A phenylalanine on a helix, the only aromatic side chain in the site, is the landmark of this surface on a bacterial UPF0033 domain-containing protein. Glutamates and small or aliphatic residues surround it, and a strand runs nearby. The structures described here are computed, as is every verdict on whether a swap strengthens, weakens or maintains binding; nothing is measured.

The target sequence, which may be one domain of the protein, is: MRLTAEPAQTICDDTGQTYVVDAHLDVRGLICPAPALESLKATMALRPGQVLEIVGDWVESKFEVPAAILRPGFSILAILEDEESDLWKIYVRRDH

The starting design, a 64-residue minibinder, is: SPPRRTITVREAQLRYIQMKIRRLERARAAGDRRVARATLGDLRLFFAIPDVRRRFPQFLYALQ

Predicted structure:
């Protein structure tokens, strides 16, 4: 598991609400289904209410990770992509 | 690194559904029954989420 505890950082969603990011998972270099499986595993390892930043670079996983997180009823706070690279970031919250 | 573009949850859901439908279609055309069954199962699980069924009823045909 590539879960790390990082110094506090915040993100802002498109409604203006901010969240403290509690943990970081790096799934770059992994291909389907590993990024989605690792993301769900890392989200389940959080305490309820905590926020995870997930960083990856496989294009299919950019959409498969949100699907995996949404299935048990967790939240997707933001999905960021880079126009010039395959890098993406997904912010999720373990709601329960 | 600064944020570049955001994708909405709705767009991510749409792109996921379209990706899975294309994979299902390709697997069926190739006679790849294992991939077709797995992909259909993924779609059925995704559409078990009530918000997904409500948002994307136009893709319910693919679950058959």
């Amino acid at each position: 598991m590539r879960l790390t505890a990082e110094p506090a950082q915040t993100i802002c969603d498109d409604t203006g609400q901010t969240y403290v990011v509690d943990a970081h998972l790096d799934v770059r270099g992994l291909i389907c289904p590993a990024p989605a499986l690792e993301s769900l595993k890392a989200t389940m390892a959080l305490r309820p209410g905590q926020v995870l930043e997930i960083v990856g670079d496989w294009v299919e996983s950019k959409f498969e990770v949100p699907a995996a997180i949404l299935r048990p009823g967790f939240s997707i706070l933001a999905i960021l992509e880079d126009e010039e690279s395959d890098l993406w970031k997904i912010y999720v919250r373990r709601d329960h | 690194s600064p944020p570049r573009r955001t994708i909405t949850v709705r767009e991510a859901q749409l792109r996921y559904i379209q990706m899975k439908i294309r994979r299902l279609e390709r697997a069926r055309a190739a006679g790849d029954r294992r991939v077709a069954r797995a992909t259909l199962g993924d779609l059925r699980l995704f559409f078990a989420i009530p918000d997904v069924r409500r948002r994307f009823p136009q893709f319910l045909y693919a679950l058959q």

The landmark is target F63. The binder's first helix lies across it and its neighbours, the binder's strand pairs with target I79 and E81, and its second helix and a loop reach target A67, L70 and R71. Each mutant is made from, and compared with, the best design so far, called the template.

## Mutant 1: K20P

K20, in the binder's first helix, forms a salt bridge with target E64. The swap to proline is predicted to be strongly deleterious. The mutant has no reliable placement on the target. Proline removes the positive charge and lacks the backbone NH that a helix needs, so either a lost ion pair or a distorted helix could be responsible.

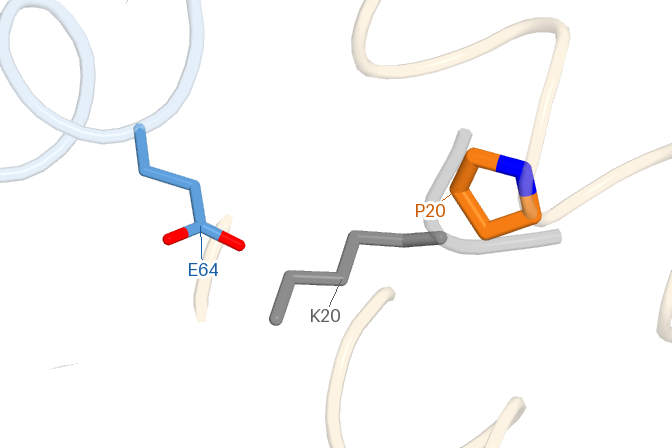
K20P beside target E64, with the old side chain in gray, the new one in orange and the target's residues in blue. Only one of the repeated predictions is pictured each time, with dashes for its possible hydrogen bonds; the text counts only contacts that most of the models share.

## Mutant 2: I7H

I7, on the binder's strand, rests against target K62, I79 and E81 and makes a backbone hydrogen bond with I79. With histidine here, the design ranks far lower. Its binding mode becomes uncertain. Isoleucine favors strands and suits the nonpolar surface of target I79, and a flat, polar ring probably serves neither role as well.

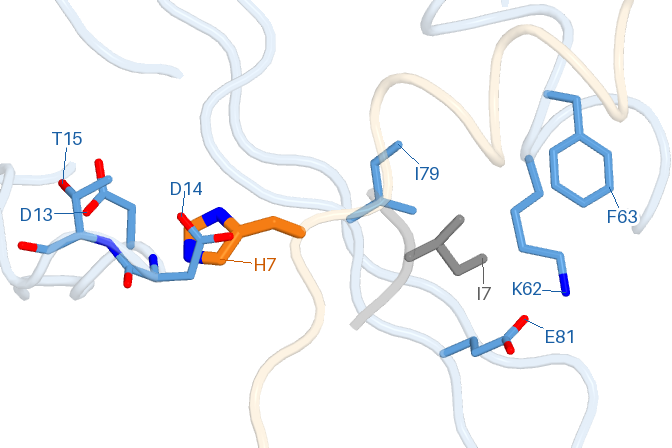
I7H laid onto the template's pose, with target K62, F63, I79 and E81 among the residues drawn.

## Mutant 3: I7F/K20G

This pair replaces the binder's strand isoleucine, which lies against target K62, I79 and E81, and the lysine that bridges to target E64. It is expected to reduce affinity sharply. No dependable complex emerges. Phenylalanine may be too bulky for the isoleucine's space, while glycine gives up the salt bridge and loosens the helix. Neither swap is made alone, so the blame cannot be assigned.

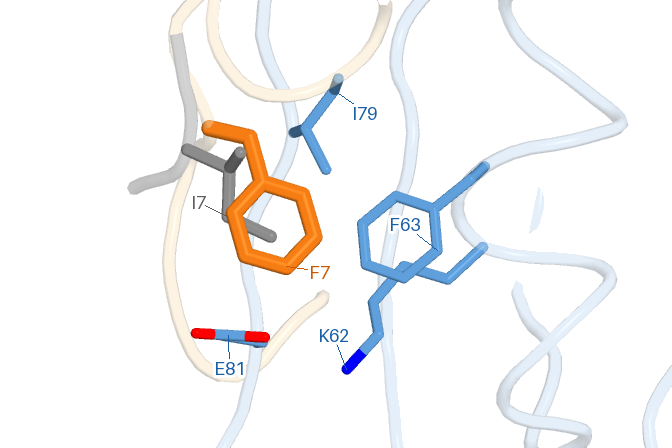
I7F laid onto the template's pose, near target K62, F63, I79 and E81.

## Mutant 4: A12E

A12, in the binder's first helix, just grazes target F63, P66 and I79. The glutamate mutant comes out far behind in the prediction. It cannot be positioned with confidence. The alanine faces a nonpolar patch, where a longer side chain with a carboxylate would probably be both cramped and cut off from water.

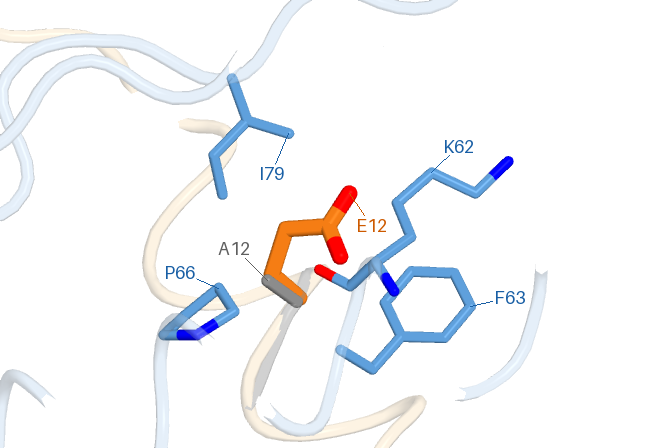
A12E laid onto the template's pose, among target K62, F63, P66 and I79.

## Mutant 5: R4K/V9A

R4, on the binder's strand, brushes target E81, and V9, in the first helix, sits against target I76. The double mutant is far inferior by the score. Its position on the target is unresolved. Lysine keeps the charge whereas alanine gives up hydrophobic surface, which makes V9A the more natural suspect, though the two are not separated here.

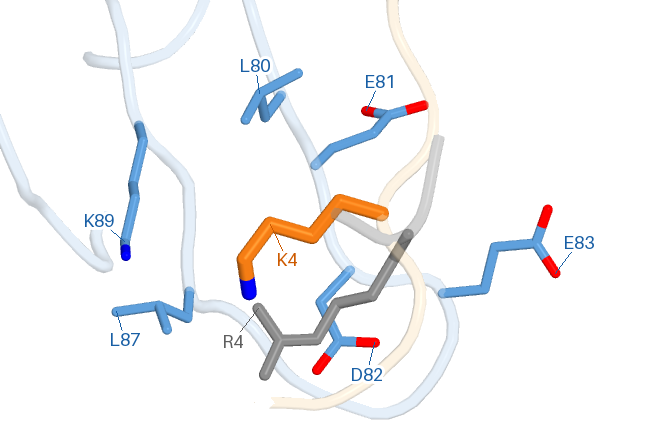
R4K beside target L80, E81, D82, E83, L87 and K89.

## Mutant 6: F46L

F46, in the binder's second helix, leans on target A67. Leucine in its place is predicted to be beneficial, and the mutant becomes the template. L46 makes only light contact with A67, so added contact does not explain the gain. A smaller hydrophobic residue may let the binder's helices settle more comfortably against the target.

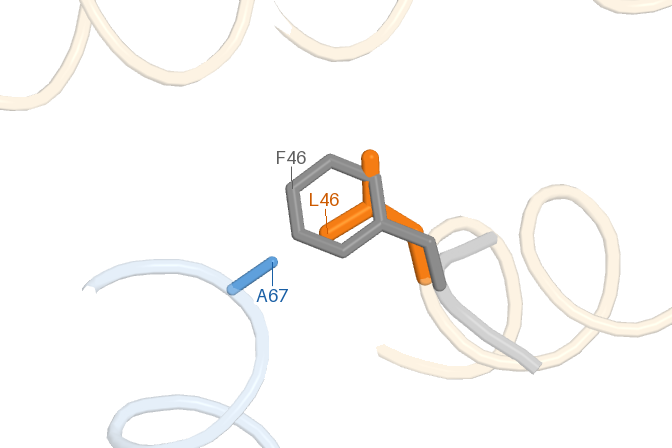
F46L next to target A67.

## Mutant 7: A12I

Isoleucine replaces the binder alanine that skims target F63, P66 and I79. The mutant ranks far lower than the template. I12 does press against all of these and target K62, while binder R5 gains contact with target E83 and binder R15 forms a salt bridge with target E81. Binder Y16, however, loses its contact with target A67. The extra bulk seems to shift the helix out of its seat. With both a charged and a hydrophobic replacement faring badly, size is the likely constraint at position 12.

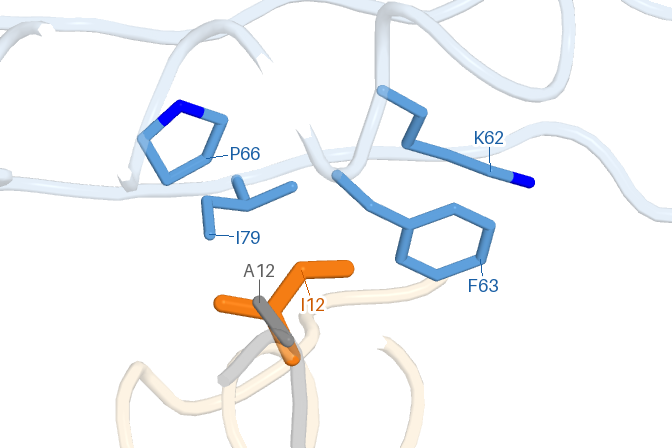
A12I facing target K62, F63, P66 and I79.

## Mutant 8: T6S/R15T

T6, on the binder's strand, contacts target L80, and R15, in the first helix, lies against target F63. Together the swaps are expected to enhance affinity, and both enter the template. S6 only brushes target I79 and L80, and T15 keeps the contact with F63. Shorter side chains may ease the fit, but this mutant alone cannot show which swap matters.

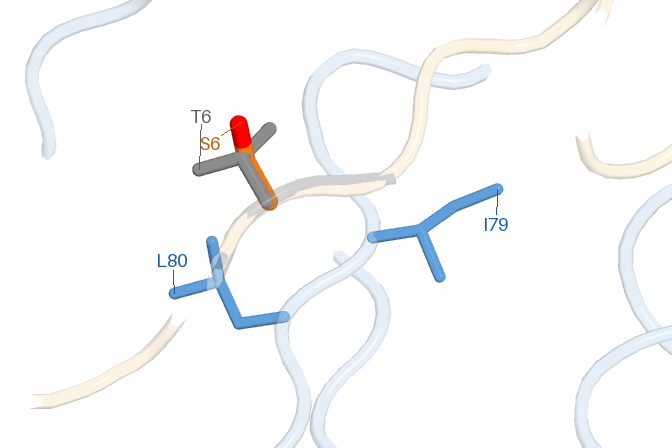
T6S alongside target I79 and L80.

## Mutant 9: R4S

In the current template, binder R4 lies against target K89, putting like charges close together. Serine is predicted to be neutral, and the template keeps R4. S4 makes glancing contact with target L80 and E81. The relief from repulsion may be offset by lost contact, or this edge of the interface may simply matter little.

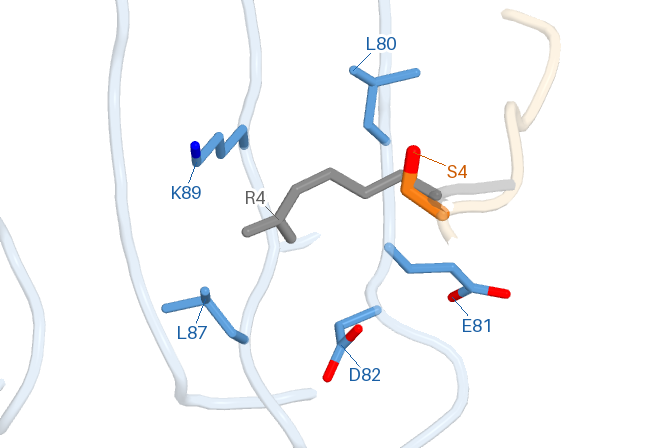
R4S near target L80, E81, D82, L87 and K89.

## Mutant 10: S6T

This swap restores threonine at binder position 6, where serine lightly touches target I79 and L80, and leaves T15 in place. It comes out far behind in the prediction. T6 rests against L80 again, and the contacts offer no explanation for so large a drop. The comparison does isolate position 6: with T15 present, serine is strongly preferred, perhaps because the extra methyl group disturbs how the strands meet.

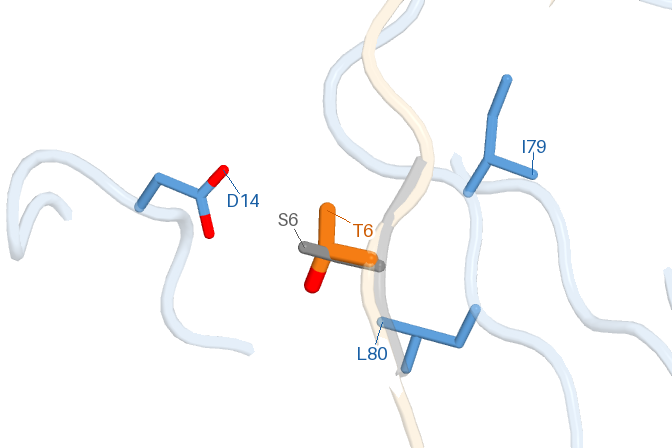
S6T with target D14, I79 and L80.

## Mutant 11: R5K/L45M

Binder R5 makes a backbone hydrogen bond and a salt bridge with target E81 and also contacts target E83. L45, in the binder's second helix, lies along target R71. Swapping both is predicted to be highly deleterious. The mutant finds no trustworthy binding mode, although both swaps are conservative. Lysine may not reproduce arginine's geometry at E81, or flexible methionine may fit less snugly than leucine; their effects cannot be told apart.

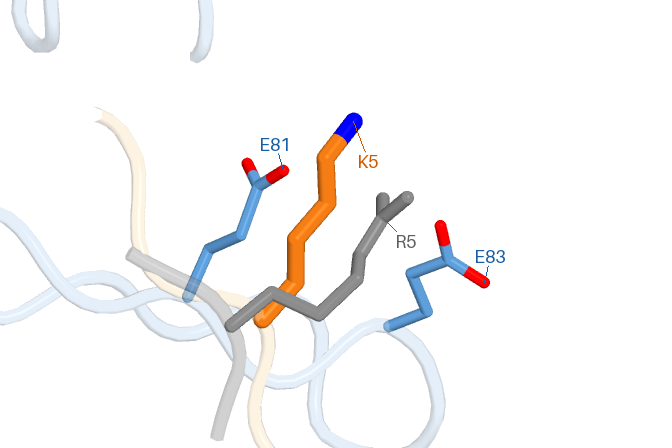
R5K beside target E81 and E83.

## Mutant 12: T15S/M19D

Both residues belong to the binder's first helix: T15 touches target F63, and M19 spans target E60 and F63. The mutant is markedly inferior by the score. No convincing complex is modelled. Both swaps strip nonpolar surface from around F63, and aspartate would also bring a negative charge toward target E60 and E64. Either effect could contribute.

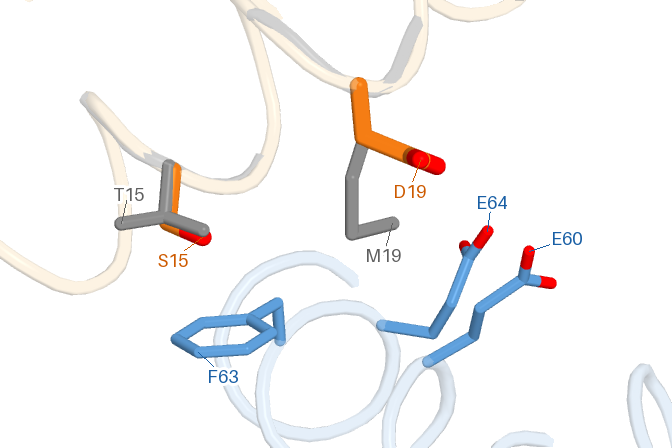
T15S/M19D laid onto the template's pose, with target E60, F63 and E64.

## Mutant 13: S6T/T15I

Here the binder serine that skims target I79 and L80 becomes threonine, and the threonine against target F63 becomes isoleucine. The pair is expected to reduce affinity greatly. The binder's placement is again uncertain. S6T alone already causes a large predicted loss, so the result says little about I15 except that it does not compensate.

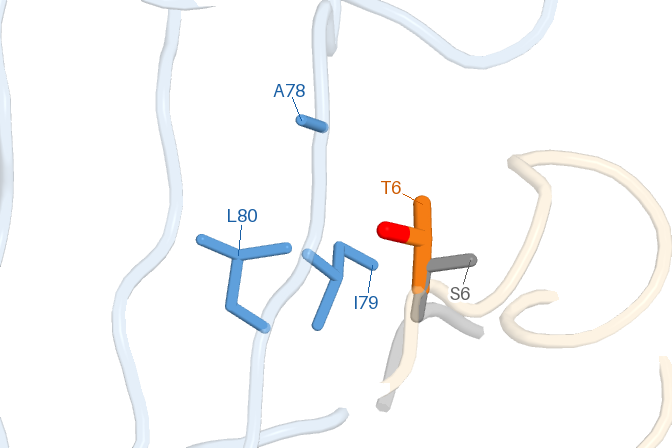
S6T next to target A78, I79 and L80.

## Mutant 14: L45F

L45, in the binder's second helix, rests on target R71. The phenylalanine mutant ranks lower, a clear but not drastic loss. F45 still contacts R71, so the contacts do not account for the difference. An aromatic ring can pair well with arginine, but leucine's shape may suit this spot better.

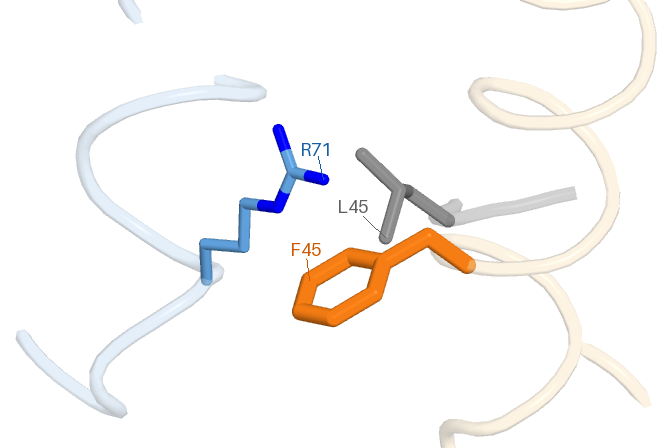
L45F against target R71.

## Mutant 15: Q13I

In the template, Q13 of the binder's first helix only grazes target L70. The isoleucine mutant is superior by the score and becomes the template. I13 fits against target P66 and L70, and binder L46 now sits firmly on target A67. Binder R5 loses some packing with target E81 but keeps its hydrogen bond and salt bridge. The gain probably comes from covering a nonpolar patch with a hydrocarbon side chain in place of a polar amide.

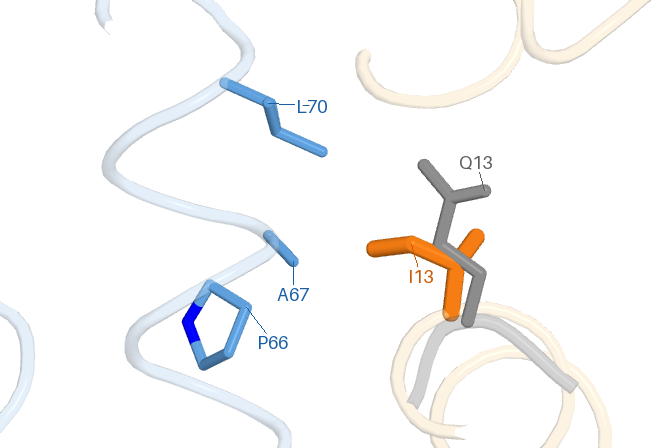
Q13I beside target P66, A67 and L70.

## Mutant 16: R4Y

Binder R4 still sits near the like charge of target K89. With tyrosine there, the design ranks about level with the template, so R4 stays. Y4 spreads over target L80, E81, D82, L87 and K89, yet this broader contact brings no predicted benefit. Since serine is also neutral, position 4 appears to contribute little.

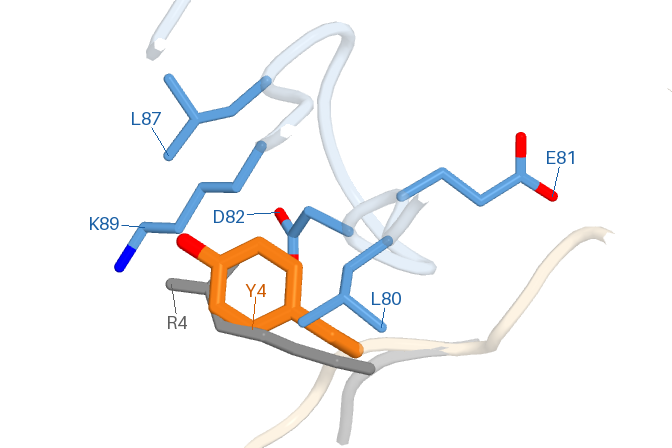
R4Y across target L80, E81, D82, L87 and K89.

## The resulting design

The best design is mutant 15, which carries T6S/Q13I/R15T/F46L. It ranks far higher than the starting design, and its interface is predicted with confidence.

Its sequence is: SPPRRSITVREAILTYIQMKIRRLERARAAGDRRVARATLGDLRLLFAIPDVRRRFPQFLYALQ

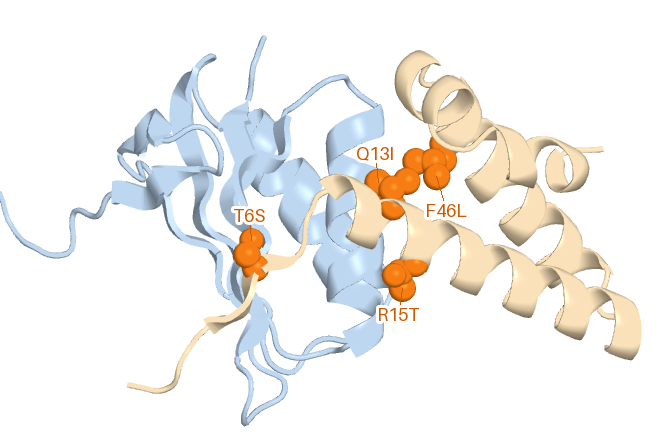
The whole final complex, with the target in pale blue, the binder in pale orange and the side chains that differ from the start as orange spheres.

## What the target wants

The predictions favor a binder strand paired with target I79 and E81. Binder I7 supplies a backbone hydrogen bond and a branched aliphatic side chain, and R5 adds another backbone bond and a salt bridge to E81. Between them, serine is preferred to threonine at position 6, at least alongside T15. Position 4 tolerates arginine, serine or tyrosine.

On the binder's first helix, the favored arrangement is a small alanine at 12 and an isoleucine at 13 covering target P66 and L70. T15, Y16 and M19 surround target F63, V9 meets target I76, and K20 pairs with target E64. Of these, Y16 is never varied, and positions 9, 15 and 19 change only in pairs, so their individual needs are less certain. On the second helix, leucine is preferred to phenylalanine at both 45 and 46, facing target R71 and A67, while the unvaried loop residue I49 covers target L70 and R71.

The predictions argue against rings at binder position 7, bulk or charge at 12 and proline at 20, and they suggest caution with acids near target E60 and E64. More contact is not reliably better here: the favored side chains are mostly modest in size, and nonpolar where the target is nonpolar.